# Substitutions in a nanobody against a KstR2 domain protein from Corallococcus

A protein surface made largely of alanine and glycine offers few side chains to grip. The site considered here combined such a stretch of helix with a loop tryptophan and nearby helical residues, some aliphatic and some charged. A binder therefore had to accommodate nonpolar surface, backbone polar groups and charges within a small area.

The target was an HTH-type transcriptional repressor KstR2 C-terminal domain-containing protein from Corallococcus, and the binder was a nanobody (VHH).

Target sequence: MVDDICDEAFAKLAAAVGAAWTPAEKMRTFIDVRQGMAERMVQQLRVTPRALRELLPLVEPRLARPRAREVALLTAIFEEGREQGTFEVRDTRAAARALALGFQHVECTLLRVGLPPGALIRP

Starting nanobody: AVQLQASGGGFVQPGGSLRLSCAASGFTFSDYNMGWFRQAPGKEREFVSAITWNGANTYYADSVKGRFTISRDNSKNTVYLQMNSLRAEDTATYYCAAATMLSGSATYYDYWGQGTQVTVSS

A model of the two together, with the target as the first chain:
Amino acid sequence: MVDDICDEAFAKLAAAVGAAWTPAEKMRTFIDVRQGMAERMVQQLRVTPRALRELLPLVEPRLARPRAREVALLTAIFEEGREQGTFEVRDTRAAARALALGFQHVECTLLRVGLPPGALIRP
Amino acid sequence: AVQLQASGGGFVQPGGSLRLSCAASGFTFSDYNMGWFRQAPGKEREFVSAITWNGANTYYADSVKGRFTISRDNSKNTVYLQMNSLRAEDTATYYCAAATMLSGSATYYDYWGQGTQVTVSS
Repeated sequence: MVDDICDEAFAKLAAAVGAAWTPAEKMRTFIDVRQGMAERMVQQLRVTPRALRELLPLVEPRLARPRAREVALLTAIFEEGREQGTFEVRDTRAAARALALGFQHVECTLLRVGLPPGALIRP
Repeated sequence: AVQLQASGGGFVQPGGSLRLSCAASGFTFSDYNMGWFRQAPGKEREFVSAITWNGANTYYADSVKGRFTISRDNSKNTVYLQMNSLRAEDTATYYCAAATMLSGSATYYDYWGQGTQVTVSS
């Protein structure tokens, strides 16, 4: 089931981030693991990128919102980093939402043009 | 009900050793990173040591590095702190804590024990 695959992927992301020590390490870990996550999930679904691209118009409205659990995780990283002086961020939740949406939109854009969803990920 | 029961504290002379234990119940212990914090009267709670959920990595405050060793036994739902070469400045109440996100900041820990007293005096 797609929901089970997504839950497993997030659990692995959260566990890897949670075991990192500094805010910078947590953020780097988030980006590294998240960058490859879409490709691994597509492989587990056993569909081609072309087939998934043809389905995008049906699922894209659900991708307009960032996943609350990813936003919560990123917010916690930004808050710890701001507290320690590692990050300069005024609104940690807004930054987290923007970053979470950024991954989703870049992945959708790459799939639409026929590239791997992890080919270009911005922090 | 989540419980973290810290024990093993007591009175010890400088240079002595103590081993603290923290027994956990009410949650999946192997999913949580564990930490030890301490608080002396009139002082802020400070980080002592932490260990990842799988035991692969350990972290220590500079003031205890080389003297204290954190370990865990997931089959017994217990985290330990072996304290060697104790000094008067180690006198404090020691608290164990659990978090899904490991940190040196107490703010990020989800569950807390009630503490065990360690007193180091001549």

All structures and binding effects described here are computed and would need to be confirmed by experiment. Numbering runs sequentially along each chain, with no antibody scheme applied, and residues belong to the binder unless assigned to the target.

In the starting model, framework residue F47 joined A50 and Y59 of the second complementarity-determining region (CDR2) against target W21. T52 rested on target A19, and N33 of CDR1 hydrogen-bonded to the backbone of target G18. In CDR3, M101 lay against target G18, K26 and A76, L102 met target G18, W21 and K26, and S103 and Y108 engaged target E80. Each mutant was made from, and compared with, the best design up to that point, called the parent.

## T107R

The T107R substitution was predicted to help binding. T107, in CDR3, had made no lasting contact, whereas arginine lay against target E83 and formed a salt bridge with it. The long, positively charged side chain probably reached a carboxylate too distant for threonine. This mutant became the parent.

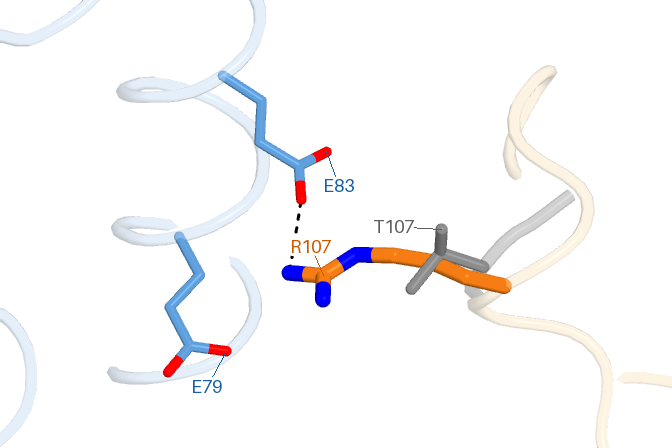
T107R is shown with the old side chain in gray, the new one in orange, and target E79 and E83 in blue. Each close-up shows one of several predicted models, with close polar atoms joined by dashes; the text counts only contacts that most of the models share.

## L102F+G104D

According to the prediction, L102F+G104D bound far worse than the parent. L102 had packed against target W21 while its backbone hydrogen-bonded to target K26 and to the backbone of target G18. G104 had only grazed target W21. The mutant could not be placed reliably on the target, so its contacts were unknown. A bulky ring at 102 or a new negative charge near an acidic helix might have been responsible, but the pair did not separate these effects.

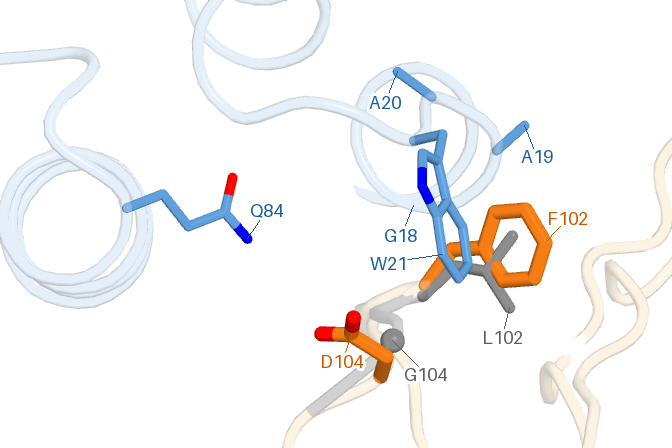
L102F+G104D is shown with target G18, A19, A20, W21 and Q84.

## L102G

With L102G, the nanobody was expected to be a much poorer binder than the parent. No dependable model of the complex emerged. Glycine can still form backbone hydrogen bonds, but it has no side chain to lay against target W21 and makes a loop more flexible. Leucine probably both supplied packing and steadied the backbone beside target G18 and K26, and it was retained.

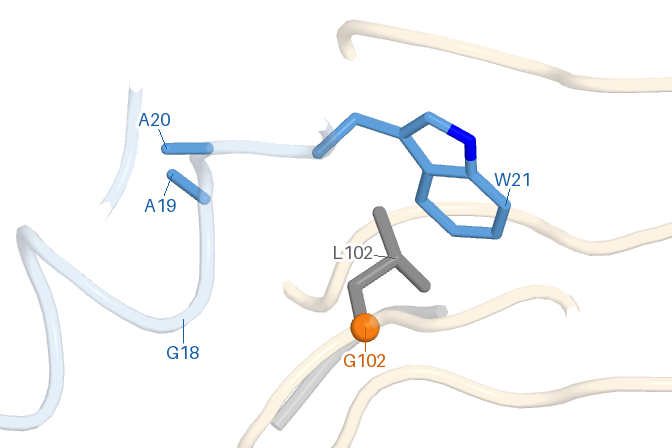
L102G is shown with target G18, A19, A20 and W21.

## T100A+S103K

Carrying T100A+S103K, the binder formed a predicted interaction far weaker than the parent's. In CDR3, T100 had just brushed target G18, and S103 had hydrogen-bonded to target E80. The mutant's binding geometry was uncertain. Although lysine complements glutamate in charge, it may have been too long for a space that suited serine. An effect of T100A could not be excluded, and neither substitution was kept.

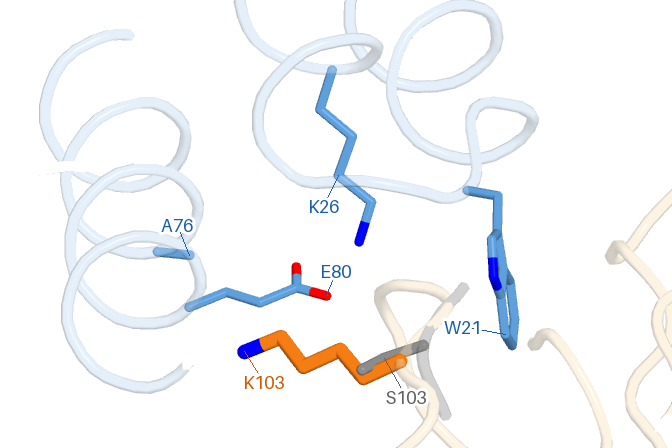
S103K is shown with target W21, K26, A76 and E80.

## G104F

The G104F substitution seemed to do little to computed binding. Where glycine had scarcely met target W21, phenylalanine packed against both target W21 and Q84. The added contact brought no evident benefit, for reasons the contacts did not reveal, and the parent kept G104.

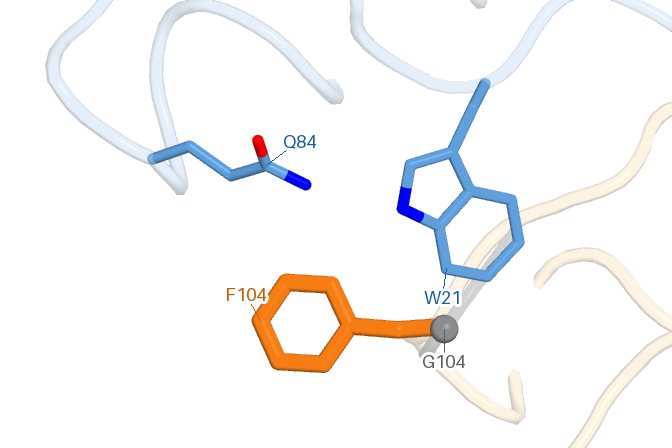
G104F is shown with target W21 and Q84.

## W53F+L102G

The prediction had W53F+L102G binding far worse than the parent. W53, in CDR2, had lightly touched target A15 and A19, but the mutant gave no trustworthy structure for comparison. Since L102G alone had caused a large decline, removal of the leucine was a sufficient explanation, and the result said little about W53F.

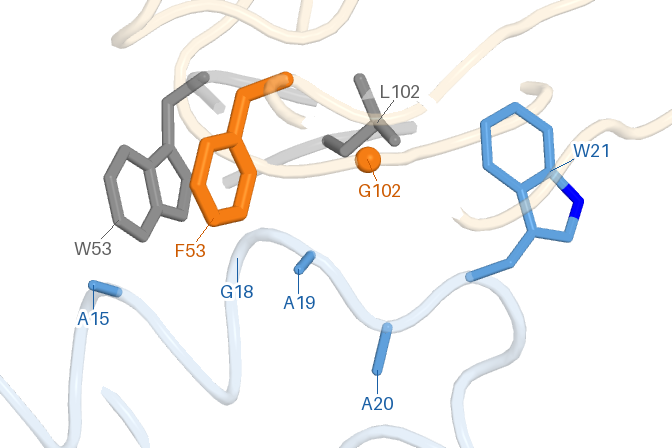
W53F+L102G is shown with target A15, G18, A19, A20 and W21.

## W53F

W53F alone gave what was likely, by computation, a better binder than the parent. Phenylalanine packed against target A19, which tryptophan had only skimmed. The smaller ring presumably settled more easily onto the alanine methyl group, a benefit that had been hidden in the company of L102G. The parent now carried W53F+T107R.

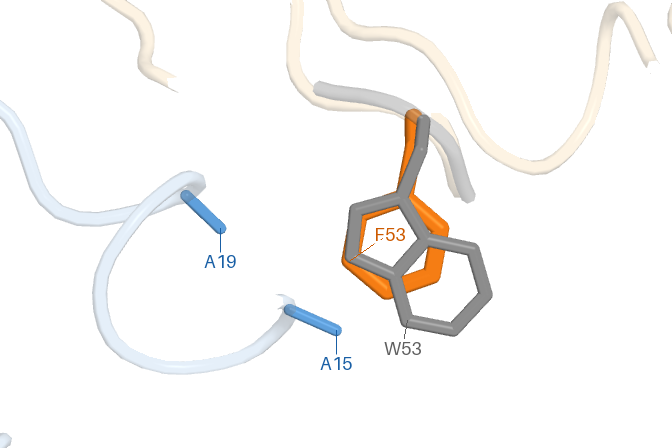
W53F is shown with target A15 and A19.

## Y59L

With Y59L, the modelled interaction was much weaker than that of the parent. Y59 had lain against target W21, and the mutant had no well-defined binding arrangement. Leucine is hydrophobic, but its branched side chain probably could not replace a broad aromatic ring against the indole. Tyrosine was retained.

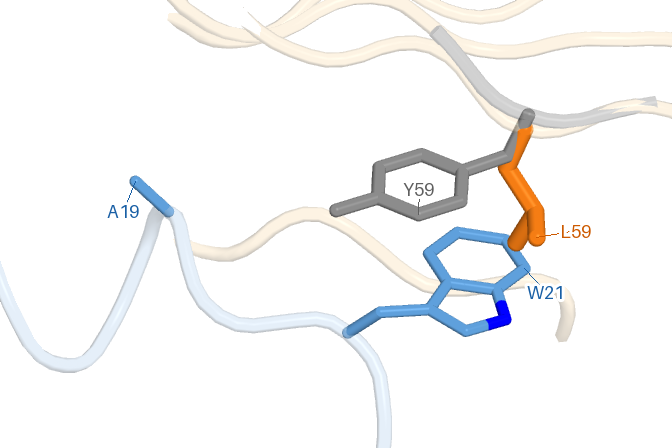
The Y59L mutant is laid onto the parent's pose, with target A19 and W21 drawn.

## F53I

The F53I substitution appeared to hurt predicted binding. The packing against target A19 disappeared, and isoleucine found no stable contact in its place. Being shorter and branched close to the backbone, it probably could not reach the surface that the ring had covered. The parent was unchanged.

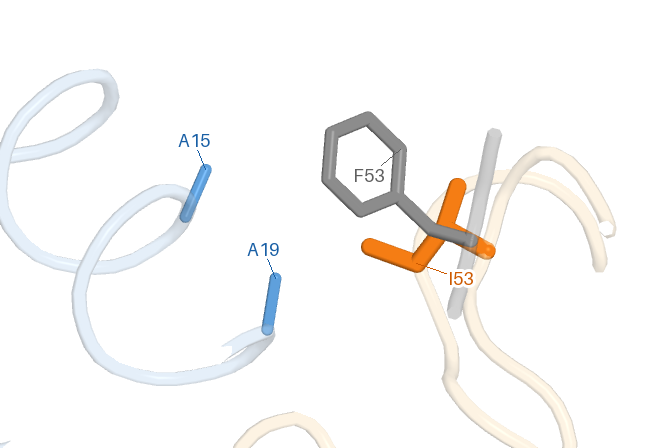
F53I is shown with target A15 and A19.

## F53L+T100H

According to the prediction, F53L+T100H bound about as well as the parent. Leucine kept a slight contact with target A19, and histidine, like threonine, only grazed target G18. Leucine branches farther from the backbone than isoleucine and may have stood in better for the ring, although compensation by H100 was also possible. The pair was not carried forward.

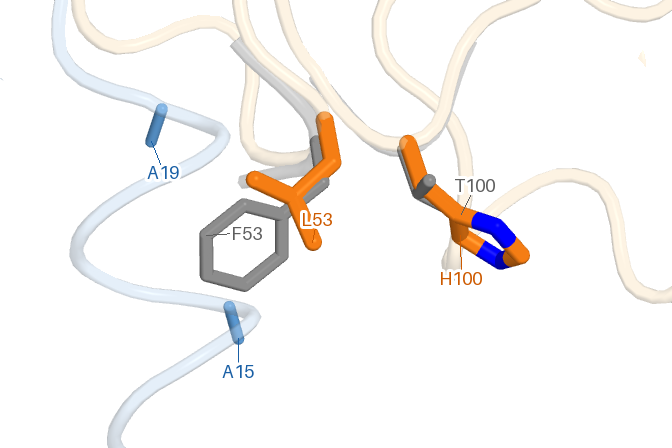
F53L+T100H is shown with target A15 and A19.

## T100N

T100N was predicted to make a far poorer binder than the parent. The marginal contact with target G18 was lost, and the nanobody sat differently on the target. So small a contact hardly explained so large a decline. Asparagine may instead have altered the conformation of CDR3, and threonine was kept.

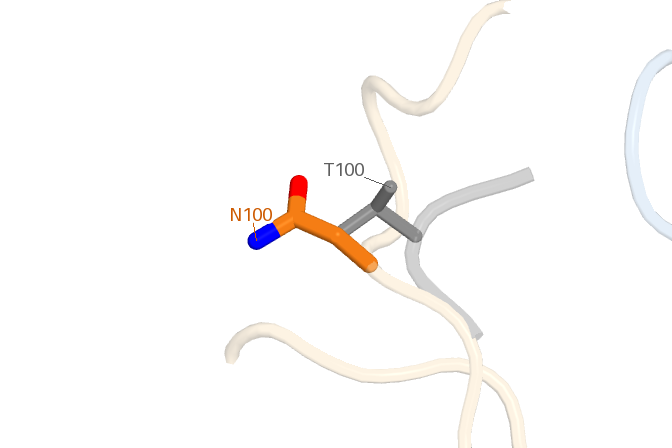
T100N is shown with the parent laid onto the new pose and no target residue near enough to draw.

## F53I+R107Y

Carrying F53I+R107Y, the binder had a far weaker computed interaction than the parent. The complex could not be modelled with confidence. F53I had already been unfavorable alone, and neutral tyrosine could not reproduce the salt bridge from R107 to target E83. The two losses plausibly compounded each other, and the parent stood.

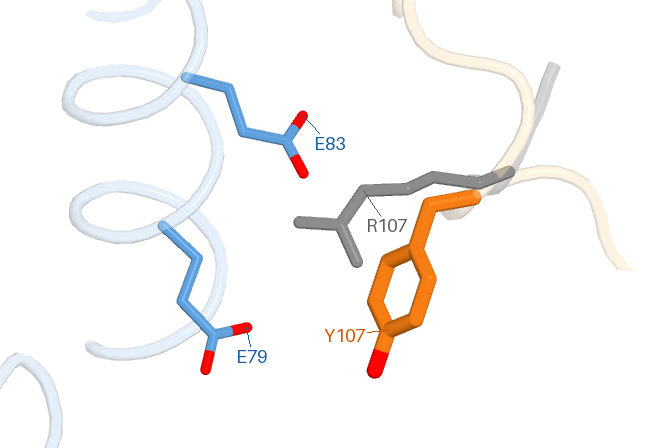
R107Y is shown with target E79 and E83.

## R107G

The R107G substitution was predicted to hurt binding. The salt bridge to target E83 vanished, and glycine made no persistent contact. This agreed with the earlier comparison of threonine and arginine, supporting the inference that the charge pair was useful. R107 stayed.

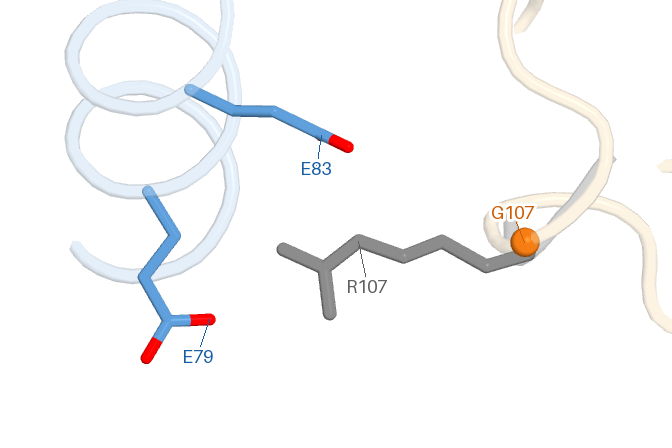
R107G is shown with target E79 and E83.

## T100Q

In the prediction, the T100Q mutant bound much as the parent did. Glutamine preserved the glancing contact with target G18. Because it carries the same amide as asparagine, polarity alone was unlikely to explain the T100N result. The parent was not replaced.

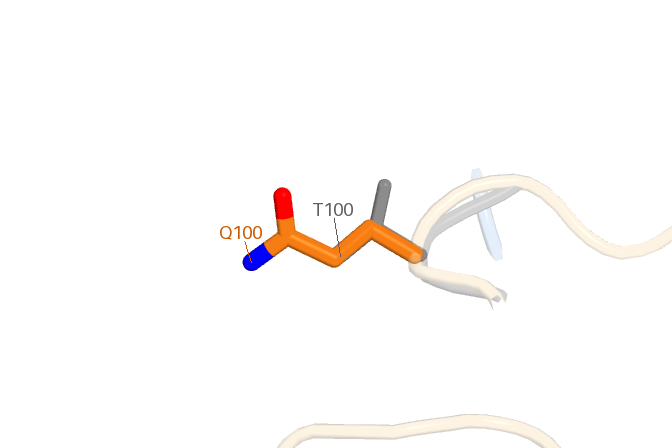
T100Q is shown with no target residue close enough to draw.

## T100L+M101W

With T100L+M101W, the binder formed a stronger predicted interaction than the parent. M101 had packed against target G18, K26 and A76. Tryptophan kept target K26 and A76, extended to target V17, L73 and I77, and hydrogen-bonded to target E80. An indole suits such surroundings because it combines a wide nonpolar face with an NH donor. L100 only brushed target G18 and A19.

Elsewhere, L102 gained packing against target A19, while N33 and Y108 lost their hydrogen bonds to the backbones of target G18 and E80, respectively. The contacts suggested a role for W101, but neither substitution was tested alone, so the gain belonged to the pair. Both were kept.

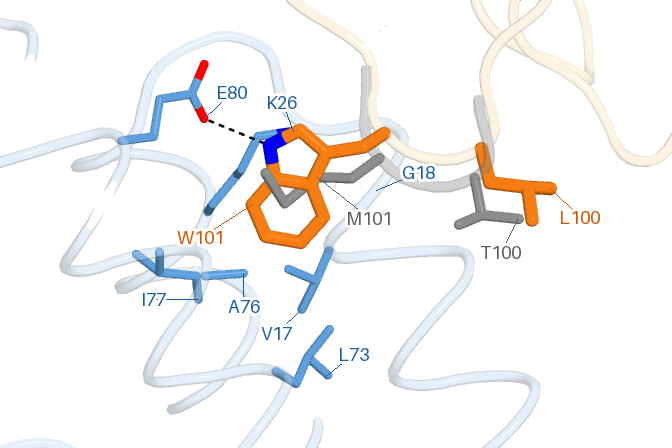
T100L+M101W is shown with target V17, G18, K26, L73, A76, I77 and E80.

## W53F+T100L+M101W+T107R

The best design of the series combined these substitutions and was predicted to bind far better than the starting nanobody, with a confidently modelled interface.

Final sequence: AVQLQASGGGFVQPGGSLRLSCAASGFTFSDYNMGWFRQAPGKEREFVSAITFNGANTYYADSVKGRFTISRDNSKNTVYLQMNSLRAEDTATYYCAAALWLSGSARYYDYWGQGTQVTVSS

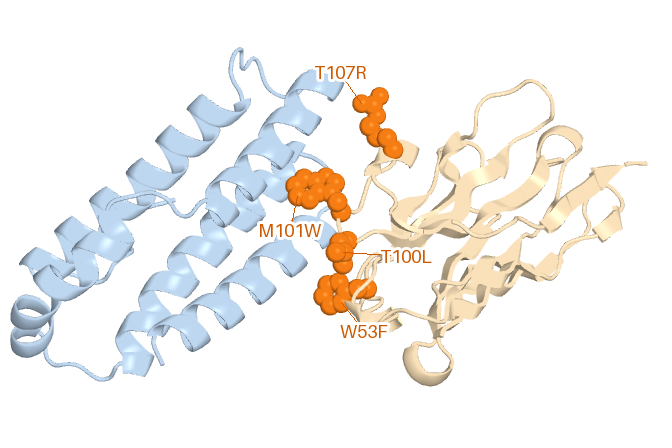
The whole final complex is shown with the target in pale blue, the binder in pale orange, and the side chains of W53F+T100L+M101W+T107R as orange spheres.

For this target, the predictions favored a nonpolar cluster of F47, A50, Y59 and L102 around target W21, with the aromatic ring kept at 59 and the backbone of L102 bonded to target G18 and K26. Target A19, also contacted by N33 and T52, was better served by phenylalanine at 53 than by tryptophan or isoleucine. Tryptophan at 101, introduced with leucine at 100, covered the aliphatic helical surface. The acidic residues were matched by polar partners: S103 and W101 hydrogen-bonded to target E80, while target E83 took a hydrogen bond from Y108 and a salt bridge from the long, positive R107.

The predictions disfavored glycine at 102 or 107, leucine at 59 and asparagine at 100, along with the pairs L102F+G104D, T100A+S103K and F53I+R107Y. Phenylalanine at 104 and glutamine at 100 were tolerated without benefit. Overall, they favored closely fitted nonpolar side chains over target A19, W21 and the adjoining helical surface, bordered by hydrogen-bond donors and a positive charge facing the target's glutamates.